# Reading a nanobody interface on a cupin, mutant by mutant

What is the target? It is a cupin from Pseudomonadota, a member of a protein family named for its small barrel fold. The binder is a nanobody, which meets its target mainly through three loops: CDR1, CDR2 and CDR3. Both chains are numbered sequentially from their first residue.

Target sequence: MKYRKMLLSTLLFTSLAMAEGVEVQPAATQSVTAGDARYFSGNVTVSSRFQRPSPARVGGGVVTFAPAARTAWHTHPLGQTLLVTSGSGWVQEWGKPARKIAAGDTVWIAPKVKHWHGASVQQGMSHLAISEQLEGETVTWMEKVADRDYPR

Starting nanobody: QVQLVESGGGSVQPGESLRLSCQASGRISDLDSVAWYRQAPGKQRELVARIDAFGFIFYGDSAWGRFTISRDNTRNTVYLQMTSLNVEDTAVYYCNGRTSDRDRGGIIYDYWGRGTQVTVSS

The predicted pose of the binder on its target:
Amino acid sequence: MKYRKMLLSTLLFTSLAMAEGVEVQPAATQSVTAGDARYFSGNVTVSSRFQRPSPARVGGGVVTFAPAARTAWHTHPLGQTLLVTSGSGWVQEWGKPARKIAAGDTVWIAPKVKHWHGASVQQGMSHLAISEQLEGETVTWMEKVADRDYPR
Amino acid sequence: QVQLVESGGGSVQPGESLRLSCQASGRISDLDSVAWYRQAPGKQRELVARIDAFGFIFYGDSAWGRFTISRDNTRNTVYLQMTSLNVEDTAVYYCNGRTSDRDRGGIIYDYWGRGTQVTVSS
Repeated sequence: MKYRKMLLSTLLFTSLAMAEGVEVQPAATQSVTAGDARYFSGNVTVSSRFQRPSPARVGGGVVTFAPAARTAWHTHPLGQTLLVTSGSGWVQEWGKPARKIAAGDTVWIAPKVKHWHGASVQQGMSHLAISEQLEGETVTWMEKVADRDYPR
Repeated sequence: QVQLVESGGGSVQPGESLRLSCQASGRISDLDSVAWYRQAPGKQRELVARIDAFGFIFYGDSAWGRFTISRDNTRNTVYLQMTSLNVEDTAVYYCNGRTSDRDRGGIIYDYWGRGTQVTVSS
């Protein structure tokens, strides 16, 4: 039996539309928040956050670093992808020399590799960061990158 | 040491809603993540939802579409809003807080509350 109230049921369940069709989050509606000082040195902001529901486990956002700003050392249980969208900066694996990165570069950091990334001293940087959750966790934070260890 | 205290459990009928609360002895914002787990009789503890310091949220399969985790740093509380409850949701719900010792290579510490009972029955 079909009746006139099926439209109300369909509208109430459009909360699932995010899984059913194309969604656009306009840039003008996005919040920009300061990076947590526990995890960053210098001025850092995070924007354009996205997160996919189960069974997907991927999420990310755009991280914008002022000159010399950077993450602490950290690992990701399932790795991390960076796409540098503007400026220039660094990525460094623990125990290896820092690698310069610039707009257009992609970076893969393998699971559990201790690393940091951030802007150069001369120029800010922005990158998209993409990570996957393992048991609801994406990251383990470690010590900050001291000024003496930061490339000039 | 972080102490976590859950509240808001109780008995409800199928289809009803409950909101669970978790408060920490320290600041909830000082935790790297806060999660809700549950354990039904005879079953293993399962992750229901987690929110990390960046605001990223993970929902386990049992919670997706029905439960919402949120964090209110002003009230020092993490909530689990549960809707459309059914008998399979009967369990003890535990709050978990997680930190890392950043000076010791990121050693992870888990803190658990004592749990709050949720019972769904007609």

Where does the nanobody sit? It covers a patch of the target built from Arg38 and Tyr39, the stretch from Arg49 to Pro55, and the segment from Gln133 to Glu143. The patch mixes charge (Arg38, Glu135, Glu137, Glu143) with aromatic surface (Tyr39, Trp141). In the starting design, the nanobody's Asp32 pairs with the target's Arg38, its Arg50 and Arg98 pair with Glu137, and Phe54, Phe56 and Phe58 pack across the patch.

How is binding judged? Every structure and every outcome here is computed from modelled complexes, not measured. Each mutant is compared with the reference, the best design so far.

## 1. D30W with F58N

Would the mutant carrying D30W in CDR1 and F58N in CDR2 bind the target less well than the reference? Yes, it is predicted to bind less well, so the reference stays. Phe58 packs on the target's Arg57, Gln133 and Gly136; Asn58 keeps only Gln133, adding a hydrogen bond to it. Trp30 keeps the backbone hydrogen bond to Arg38 that Asp30 makes. The smaller, polar Asn probably covers this surface less well, though the whole pose also shifts.

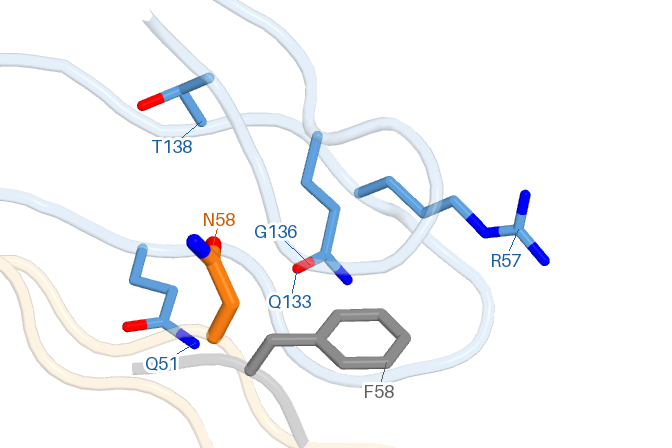
Close-up of F58N, with the old side chain gray, the new one orange and the target's Gln51, Arg57, Gln133, Gly136 and Thr138 blue. Dashes in these pictures mark polar contacts in a single prediction; the text follows the consensus of the predictions, so the two can differ.

## 2. I57M with G106A

What does combining I57M in CDR2 with G106A in CDR3 do to binding? The prediction is reduced binding, and neither mutation is kept. Met57 retains the backbone hydrogen bond to the target's Gln51, and Ala106 gains packing on Met142 where Gly106 had only faint contact. Elsewhere, the nanobody's Phe56 loses its packing on Gln51 as the pose shifts. That loss may matter, but the pair cannot be separated.

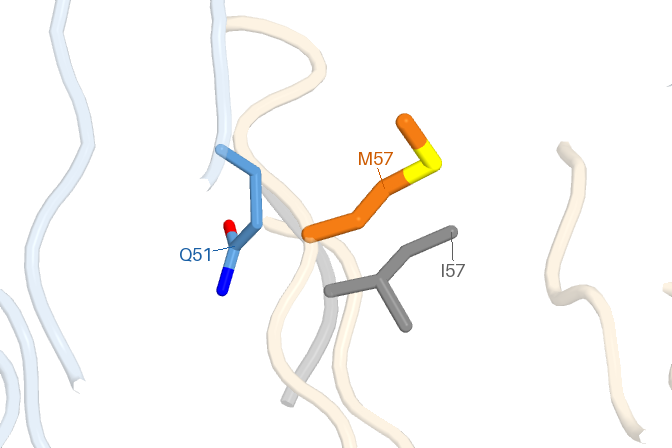
Close-up of I57M beside the target's Gln51.

## 3. D30I with R102V

Good or bad for binding: D30I in CDR1 with R102V in CDR3? Bad, according to the model, and the reference is unchanged. Arg102 packs on the target's Arg38, Trp141 and Met142 and shares a backbone hydrogen bond with Glu143; Val102 keeps only Met142. Ile30 preserves the backbone bond to Arg38. The shorter Val likely reaches too little of the surface, even though it removes a positive charge sitting near Arg38.

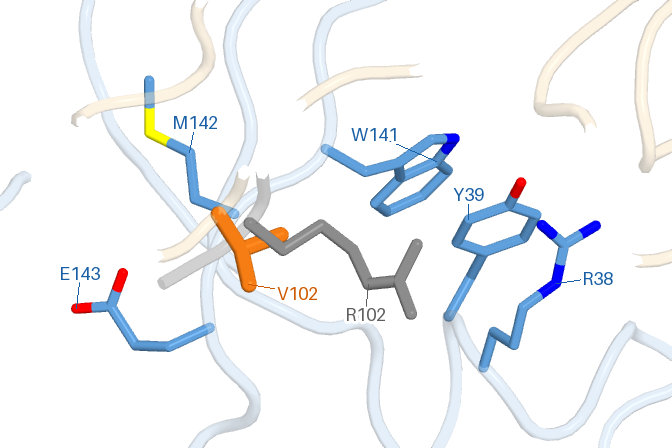
Close-up of R102V, with the target's Arg38, Tyr39, Trp141, Met142 and Glu143.

## 4. I57V with F58Y

Would a mutant with I57V and F58Y, neighbours in CDR2, bind less well than the reference? No, it is predicted to bind better, and it becomes the new reference with Val57 and Tyr58. Val57 holds the backbone hydrogen bond to the target's Gln51 and adds one to Gln133. Tyr58 still packs on Gln133 and Gly136, exchanging Arg57 for Glu135. An aromatic ring seems to suit this spot, but the gain belongs to the pair.

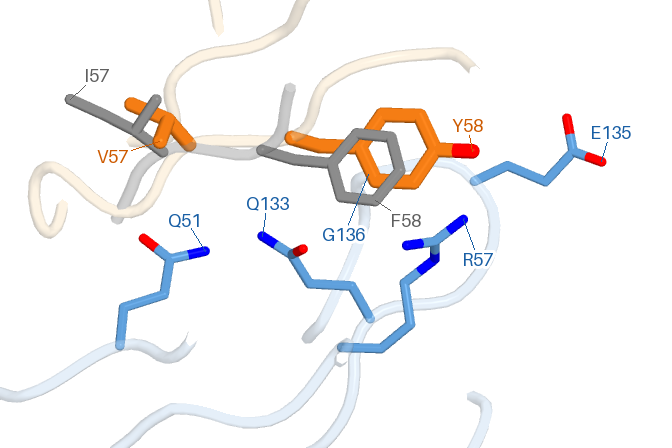
Close-up of F58Y and I57V, with the target's Gln51, Arg57, Gln133, Glu135 and Gly136.

## 5. D103A with G105Y

What is the consequence of D103A and G105Y, both in CDR3? Enhanced binding is predicted, so Ala103 and Tyr105 join the reference. Neither position touches the target firmly before or after: residue 103 grazes Glu143, and residue 105 grazes Met142. Removing Asp103 may ease repulsion between like charges near Glu143. The nanobody's Arg104 also gains a backbone hydrogen bond to Lys114, while Arg102 gives up Met142.

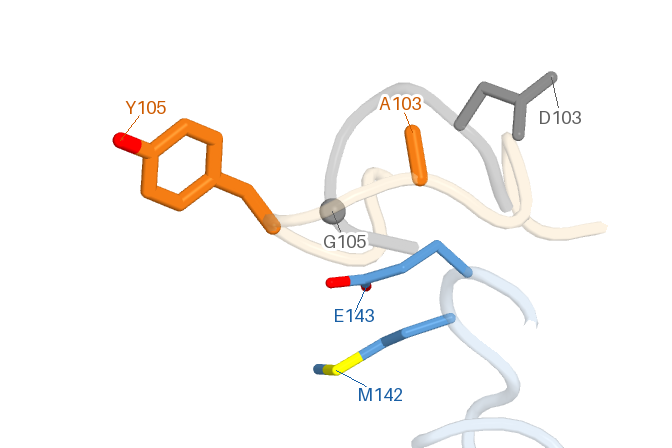
Close-up of D103A and G105Y, with the target's Met142 and Glu143.

## 6. R50S with Y58P

Good or bad for binding: R50S with Y58P, both in CDR2? Bad, and by a large predicted margin; the reference stays. Arg50 forms a salt bridge with the target's Glu137, packs on Gly136 and Glu137, and hydrogen-bonds to the backbone of Glu135. Tyr58 packs on Gln133, Glu135 and Gly136. With Ser50 and Pro58, the model cannot place the nanobody reliably. Losing a charge and an aromatic ring together is a likely reason.

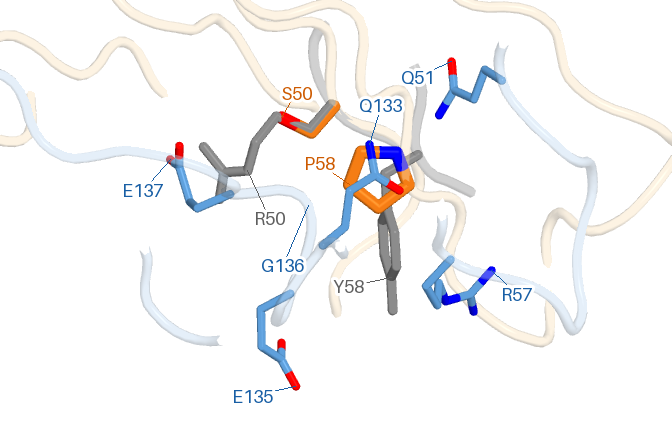
Close-up of Y58P and R50S, the mutant laid onto the earlier design's pose, with the target's Gln51, Arg57, Gln133, Glu135, Gly136 and Glu137.

## 7. D30E with Y58W

Would the mutant with D30E in CDR1 and Y58W in CDR2 bind less well than the reference? No, it is predicted to bind about as well, so nothing is carried forward. Glu30 keeps both the negative charge and the backbone hydrogen bond to the target's Arg38. Trp58 still packs on Gln133 and Gly136, taking up Arg57 in place of Glu135. Each swap preserves chemical character, which may be why little changes.

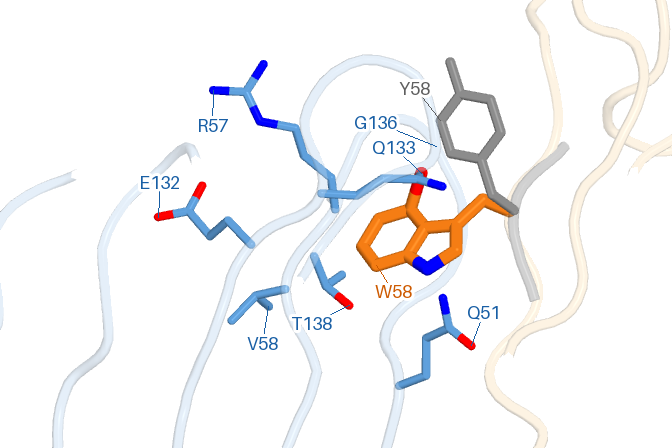
Close-up of Y58W, with the target's Arg57, Gln51, Val58, Glu132, Gln133, Gly136 and Thr138.

## 8. Y58R with Y59D

How do Y58R and Y59D, side by side in CDR2, affect binding? They reduce it greatly in the prediction, and the reference stands. Tyr58 packs on the target's Gln133, Glu135 and Gly136, whereas Tyr59 has no steady contact. The mutant gets no dependable placement on the target, so its new contacts cannot be read. Replacing two aromatic residues with charged ones probably disturbs this part of the loop.

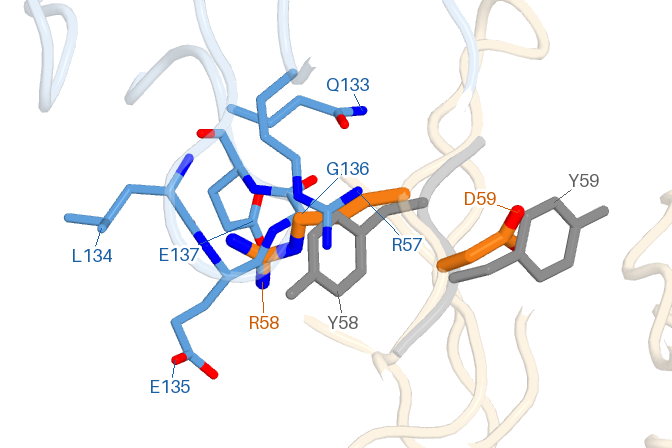
Close-up of Y58R and Y59D, the mutant laid onto the earlier design's pose, with the target's Arg57, Gln133, Leu134, Glu135, Gly136 and Glu137.

## 9. F56L with Y58H

Good or bad for binding: F56L with Y58H, again in CDR2? Bad, with a large predicted loss, so neither is kept. Phe56 packs on the target's Arg49 and Gln51; Leu56 holds nothing steadily. His58 keeps Gln133 and Gly136 and adds a hydrogen bond to Gln133, but loses Glu135. The loss of the broad Phe ring is a plausible cause, though His58 may share the blame.

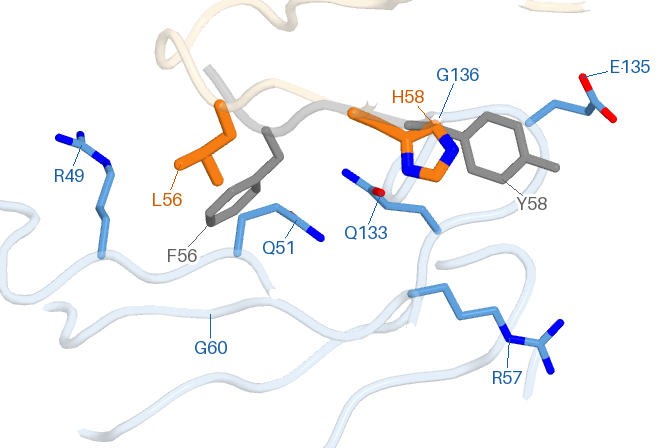
Close-up of Y58H and F56L, with the target's Arg49, Gln51, Arg57, Gly60, Gln133, Glu135 and Gly136.

## 10. D30G with S100N

Would a mutant with D30G in CDR1 and S100N in CDR3 bind less well than the reference? Yes, far less well by prediction, and the reference remains. Yet both direct contacts survive: Gly30 keeps its backbone bond to the target's Arg38, and Asn100 still hydrogen-bonds to the backbone of Trp141. The losses lie elsewhere, where Ser33 lets go of Glu137 and Arg50 of the Glu135 backbone. The contacts do not show which mutation causes this.

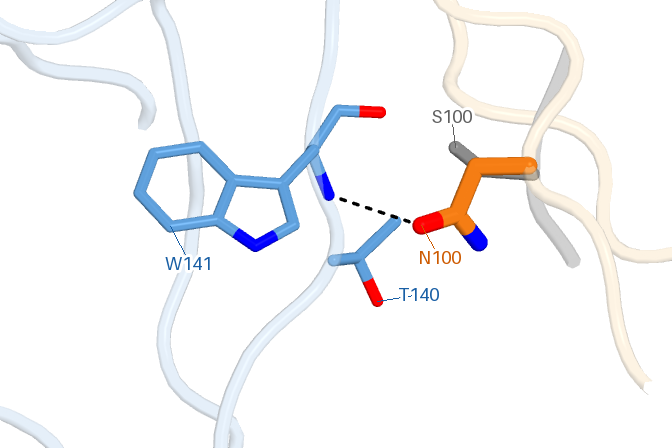
Close-up of S100N, with the target's Thr140 and Trp141.

## 11. S29E with R50Y

What happens to binding with S29E in CDR1 and R50Y in CDR2? It is strongly reduced in the prediction, and the reference is untouched. Arg50's salt bridge with the target's Glu137 disappears, as does its bond to the Glu135 backbone; Tyr50 packs only on Gly136. Glu29 keeps the backbone bond to Arg38. An uncharged Tyr cannot replace Arg's pairing with Glu137, a likely part of the loss.

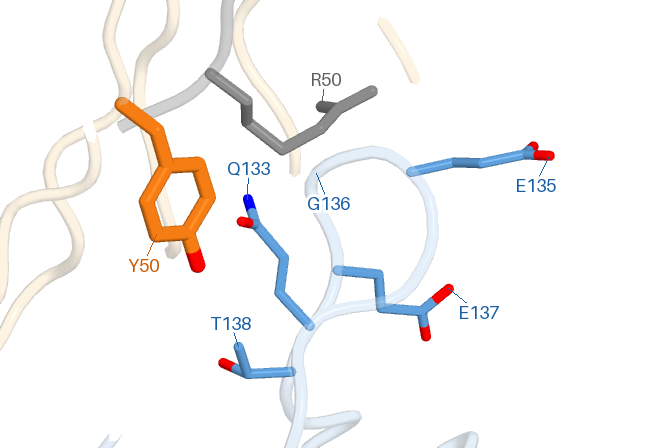
Close-up of R50Y, with the target's Gln133, Glu135, Gly136, Glu137 and Thr138.

## 12. F56G with A103K

Good or bad for binding: F56G in CDR2 with A103K in CDR3? Bad, with another large predicted drop, and neither enters the reference. Phe56 packs on the target's Arg49 and Gln51, while Ala103 only grazes Met142 and Glu143. The mutant has no trustworthy pose. Gly56 has no side chain to fill the place of Phe, which probably hurts, but the effect of Lys103 cannot be separated.

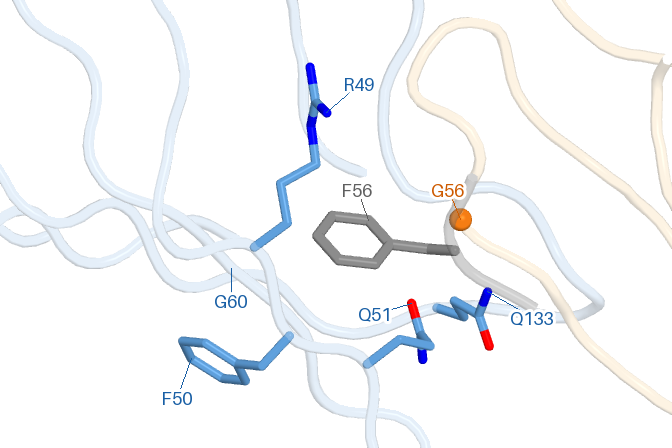
Close-up of F56G, with the target's Arg49, Phe50, Gln51, Gly60 and Gln133.

## 13. D30E with Y58F

Would D30E in CDR1 with Y58F in CDR2 make the mutant bind less well than the reference? No, about as well is the prediction, and the reference is retained. Phe58 packs on the same target residues as Tyr58: Gln133, Glu135 and Gly136. Glu30 repeats Asp30's backbone bond to Arg38. The shared aromatic ring may matter more at position 58 than Tyr's hydroxyl.

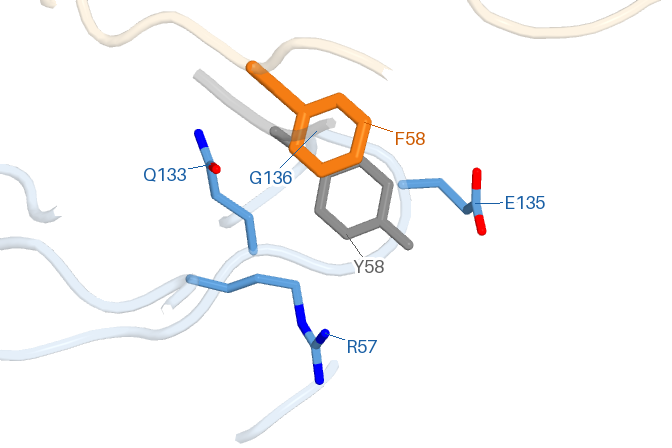
Close-up of Y58F, with the target's Arg57, Gln133, Glu135 and Gly136.

## 14. D30F with F54I

What is the effect of D30F in CDR1 and F54I in CDR2? Much weaker binding is predicted, so the reference stays. Phe54 packs on the target's Phe40 and Trp141; Ile54 keeps Phe40 but loses Trp141, while gaining a backbone hydrogen bond to Arg49. Phe30 retains its backbone bond to Arg38. Losing an aromatic partner for Trp141 may contribute, though the pose shifts and Arg50 also loses its Glu135 bond.

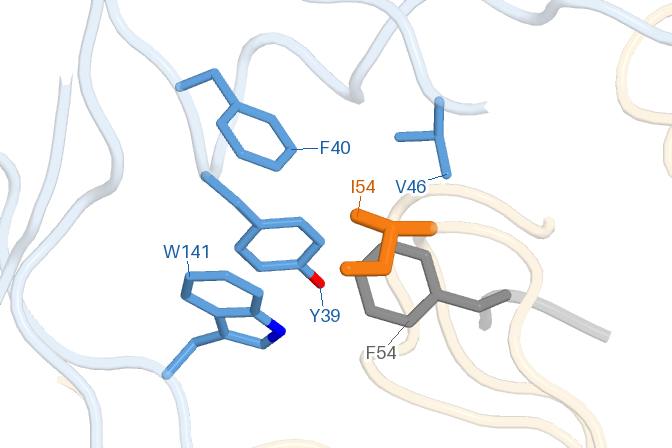
Close-up of F54I, with the target's Tyr39, Phe40, Val46 and Trp141.

## 15. D30L with S33R

Good or bad for binding: D30L with S33R, both in CDR1? Bad, by a large predicted margin, and the reference holds. On paper the contacts look healthy: Arg33 turns Ser33's hydrogen bond to the target's Glu137 into a salt bridge, and Leu30 keeps the backbone bond to Arg38. Arg50 and Arg98 already serve Glu137, so a third Arg may crowd like charges together. The contacts alone do not settle it.

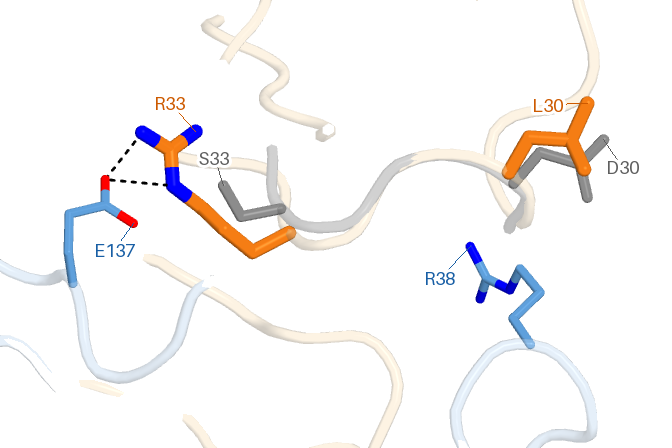
Close-up of D30L and S33R, with the target's Arg38 and Glu137.

## 16. T99E with S100H

Would the mutant with T99E and S100H, adjacent in CDR3, bind less well than the reference? No, it is predicted to bind better, and Glu99 and His100 enter the reference. His100 keeps Ser100's hydrogen bond to the backbone of the target's Trp141 and adds packing on Thr140. Residue 99 has no steady contact either way. The larger His side chain plausibly helps, but Glu99 was not tested apart.

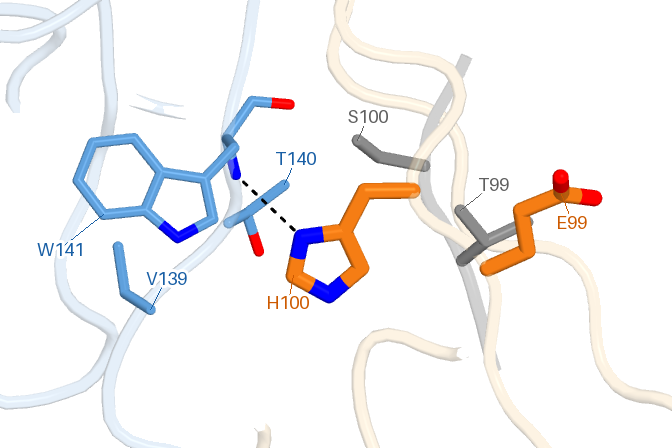
Close-up of S100H and T99E, with the target's Val139, Thr140 and Trp141.

## 17. S33L with A53S

What do S33L in CDR1 and A53S in CDR2 do to binding? They are predicted to reduce it, so the reference keeps Ser33 and Ala53. Leu33 packs on the target's Glu137 but loses Ser33's hydrogen bond to it. Ser53 still packs on Tyr39 and gains a hydrogen bond there. A greasy Leu is a poor match for a charged Glu, which may outweigh the new bond.

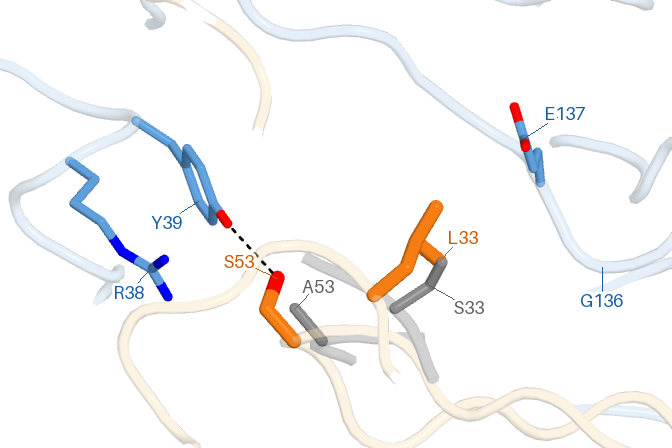
Close-up of A53S and S33L, with the target's Arg38, Tyr39, Gly136 and Glu137.

## 18. S29F with F56L

Good or bad for binding: S29F in CDR1 with F56L in CDR2? Bad, in the model's estimate, and the reference is kept. Leu56 still packs on the target's Gln51 but loses Gly60, which Phe56 also covers. Phe29 keeps the backbone bond to Arg38. The smaller Leu probably covers less surface, although Phe29 could also contribute.

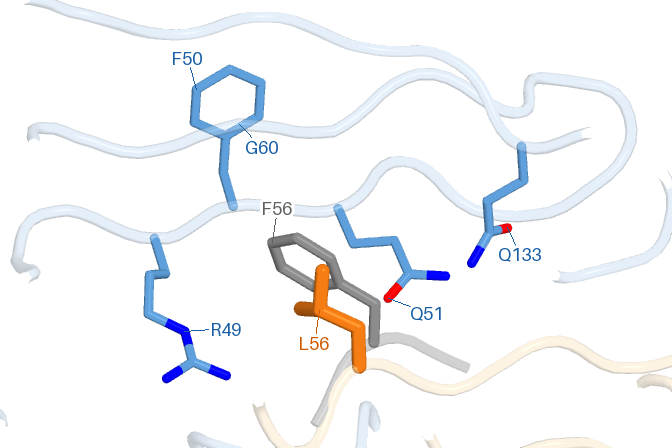
Close-up of F56L, with the target's Arg49, Phe50, Gln51, Gly60 and Gln133.

## The final design

Which design is the overall best? It is the reference carrying I57V, F58Y, T99E, S100H, D103A and G105Y, predicted to bind far better than the starting nanobody.

Final nanobody: QVQLVESGGGSVQPGESLRLSCQASGRISDLDSVAWYRQAPGKQRELVARIDAFGFVYYGDSAWGRFTISRDNTRNTVYLQMTSLNVEDTAVYYCNGREHDRARYGIIYDYWGRGTQVTVSS

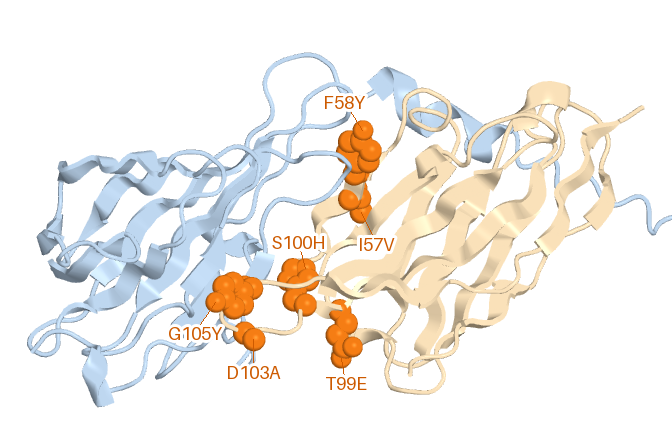
The whole final complex, target pale blue and binder pale orange, with the side chains that differ from the start as orange spheres.

## What this target wants from a binder

Which positions carry the interface? The predictions favor Arg50 facing the target's Glu137: both mutants that lose it fall far, though each carries a second mutation. At 56 they favor Phe over Leu or Gly, and at 58 an aromatic Tyr, Phe or Trp, while Asn, Pro, Arg and His all appear in weaker mutants. Phe54 beside Trp141 and the long Arg102 also look worth keeping, each on the evidence of one paired test.

What suits the edges? At 30, Asp and Glu serve equally well, whereas Gly and the greasy residues tried there all accompany losses, even with the backbone bond to Arg38 intact. At 33, small, polar Ser is favored over Leu or Arg. At 100, His came with a gain and Asn with a loss, both in pairs.

What should be avoided? The predictions speak against trimming the CDR2 aromatics, giving up the positive charge opposite Glu137, and trusting a new contact by itself: several weaker mutants gain one.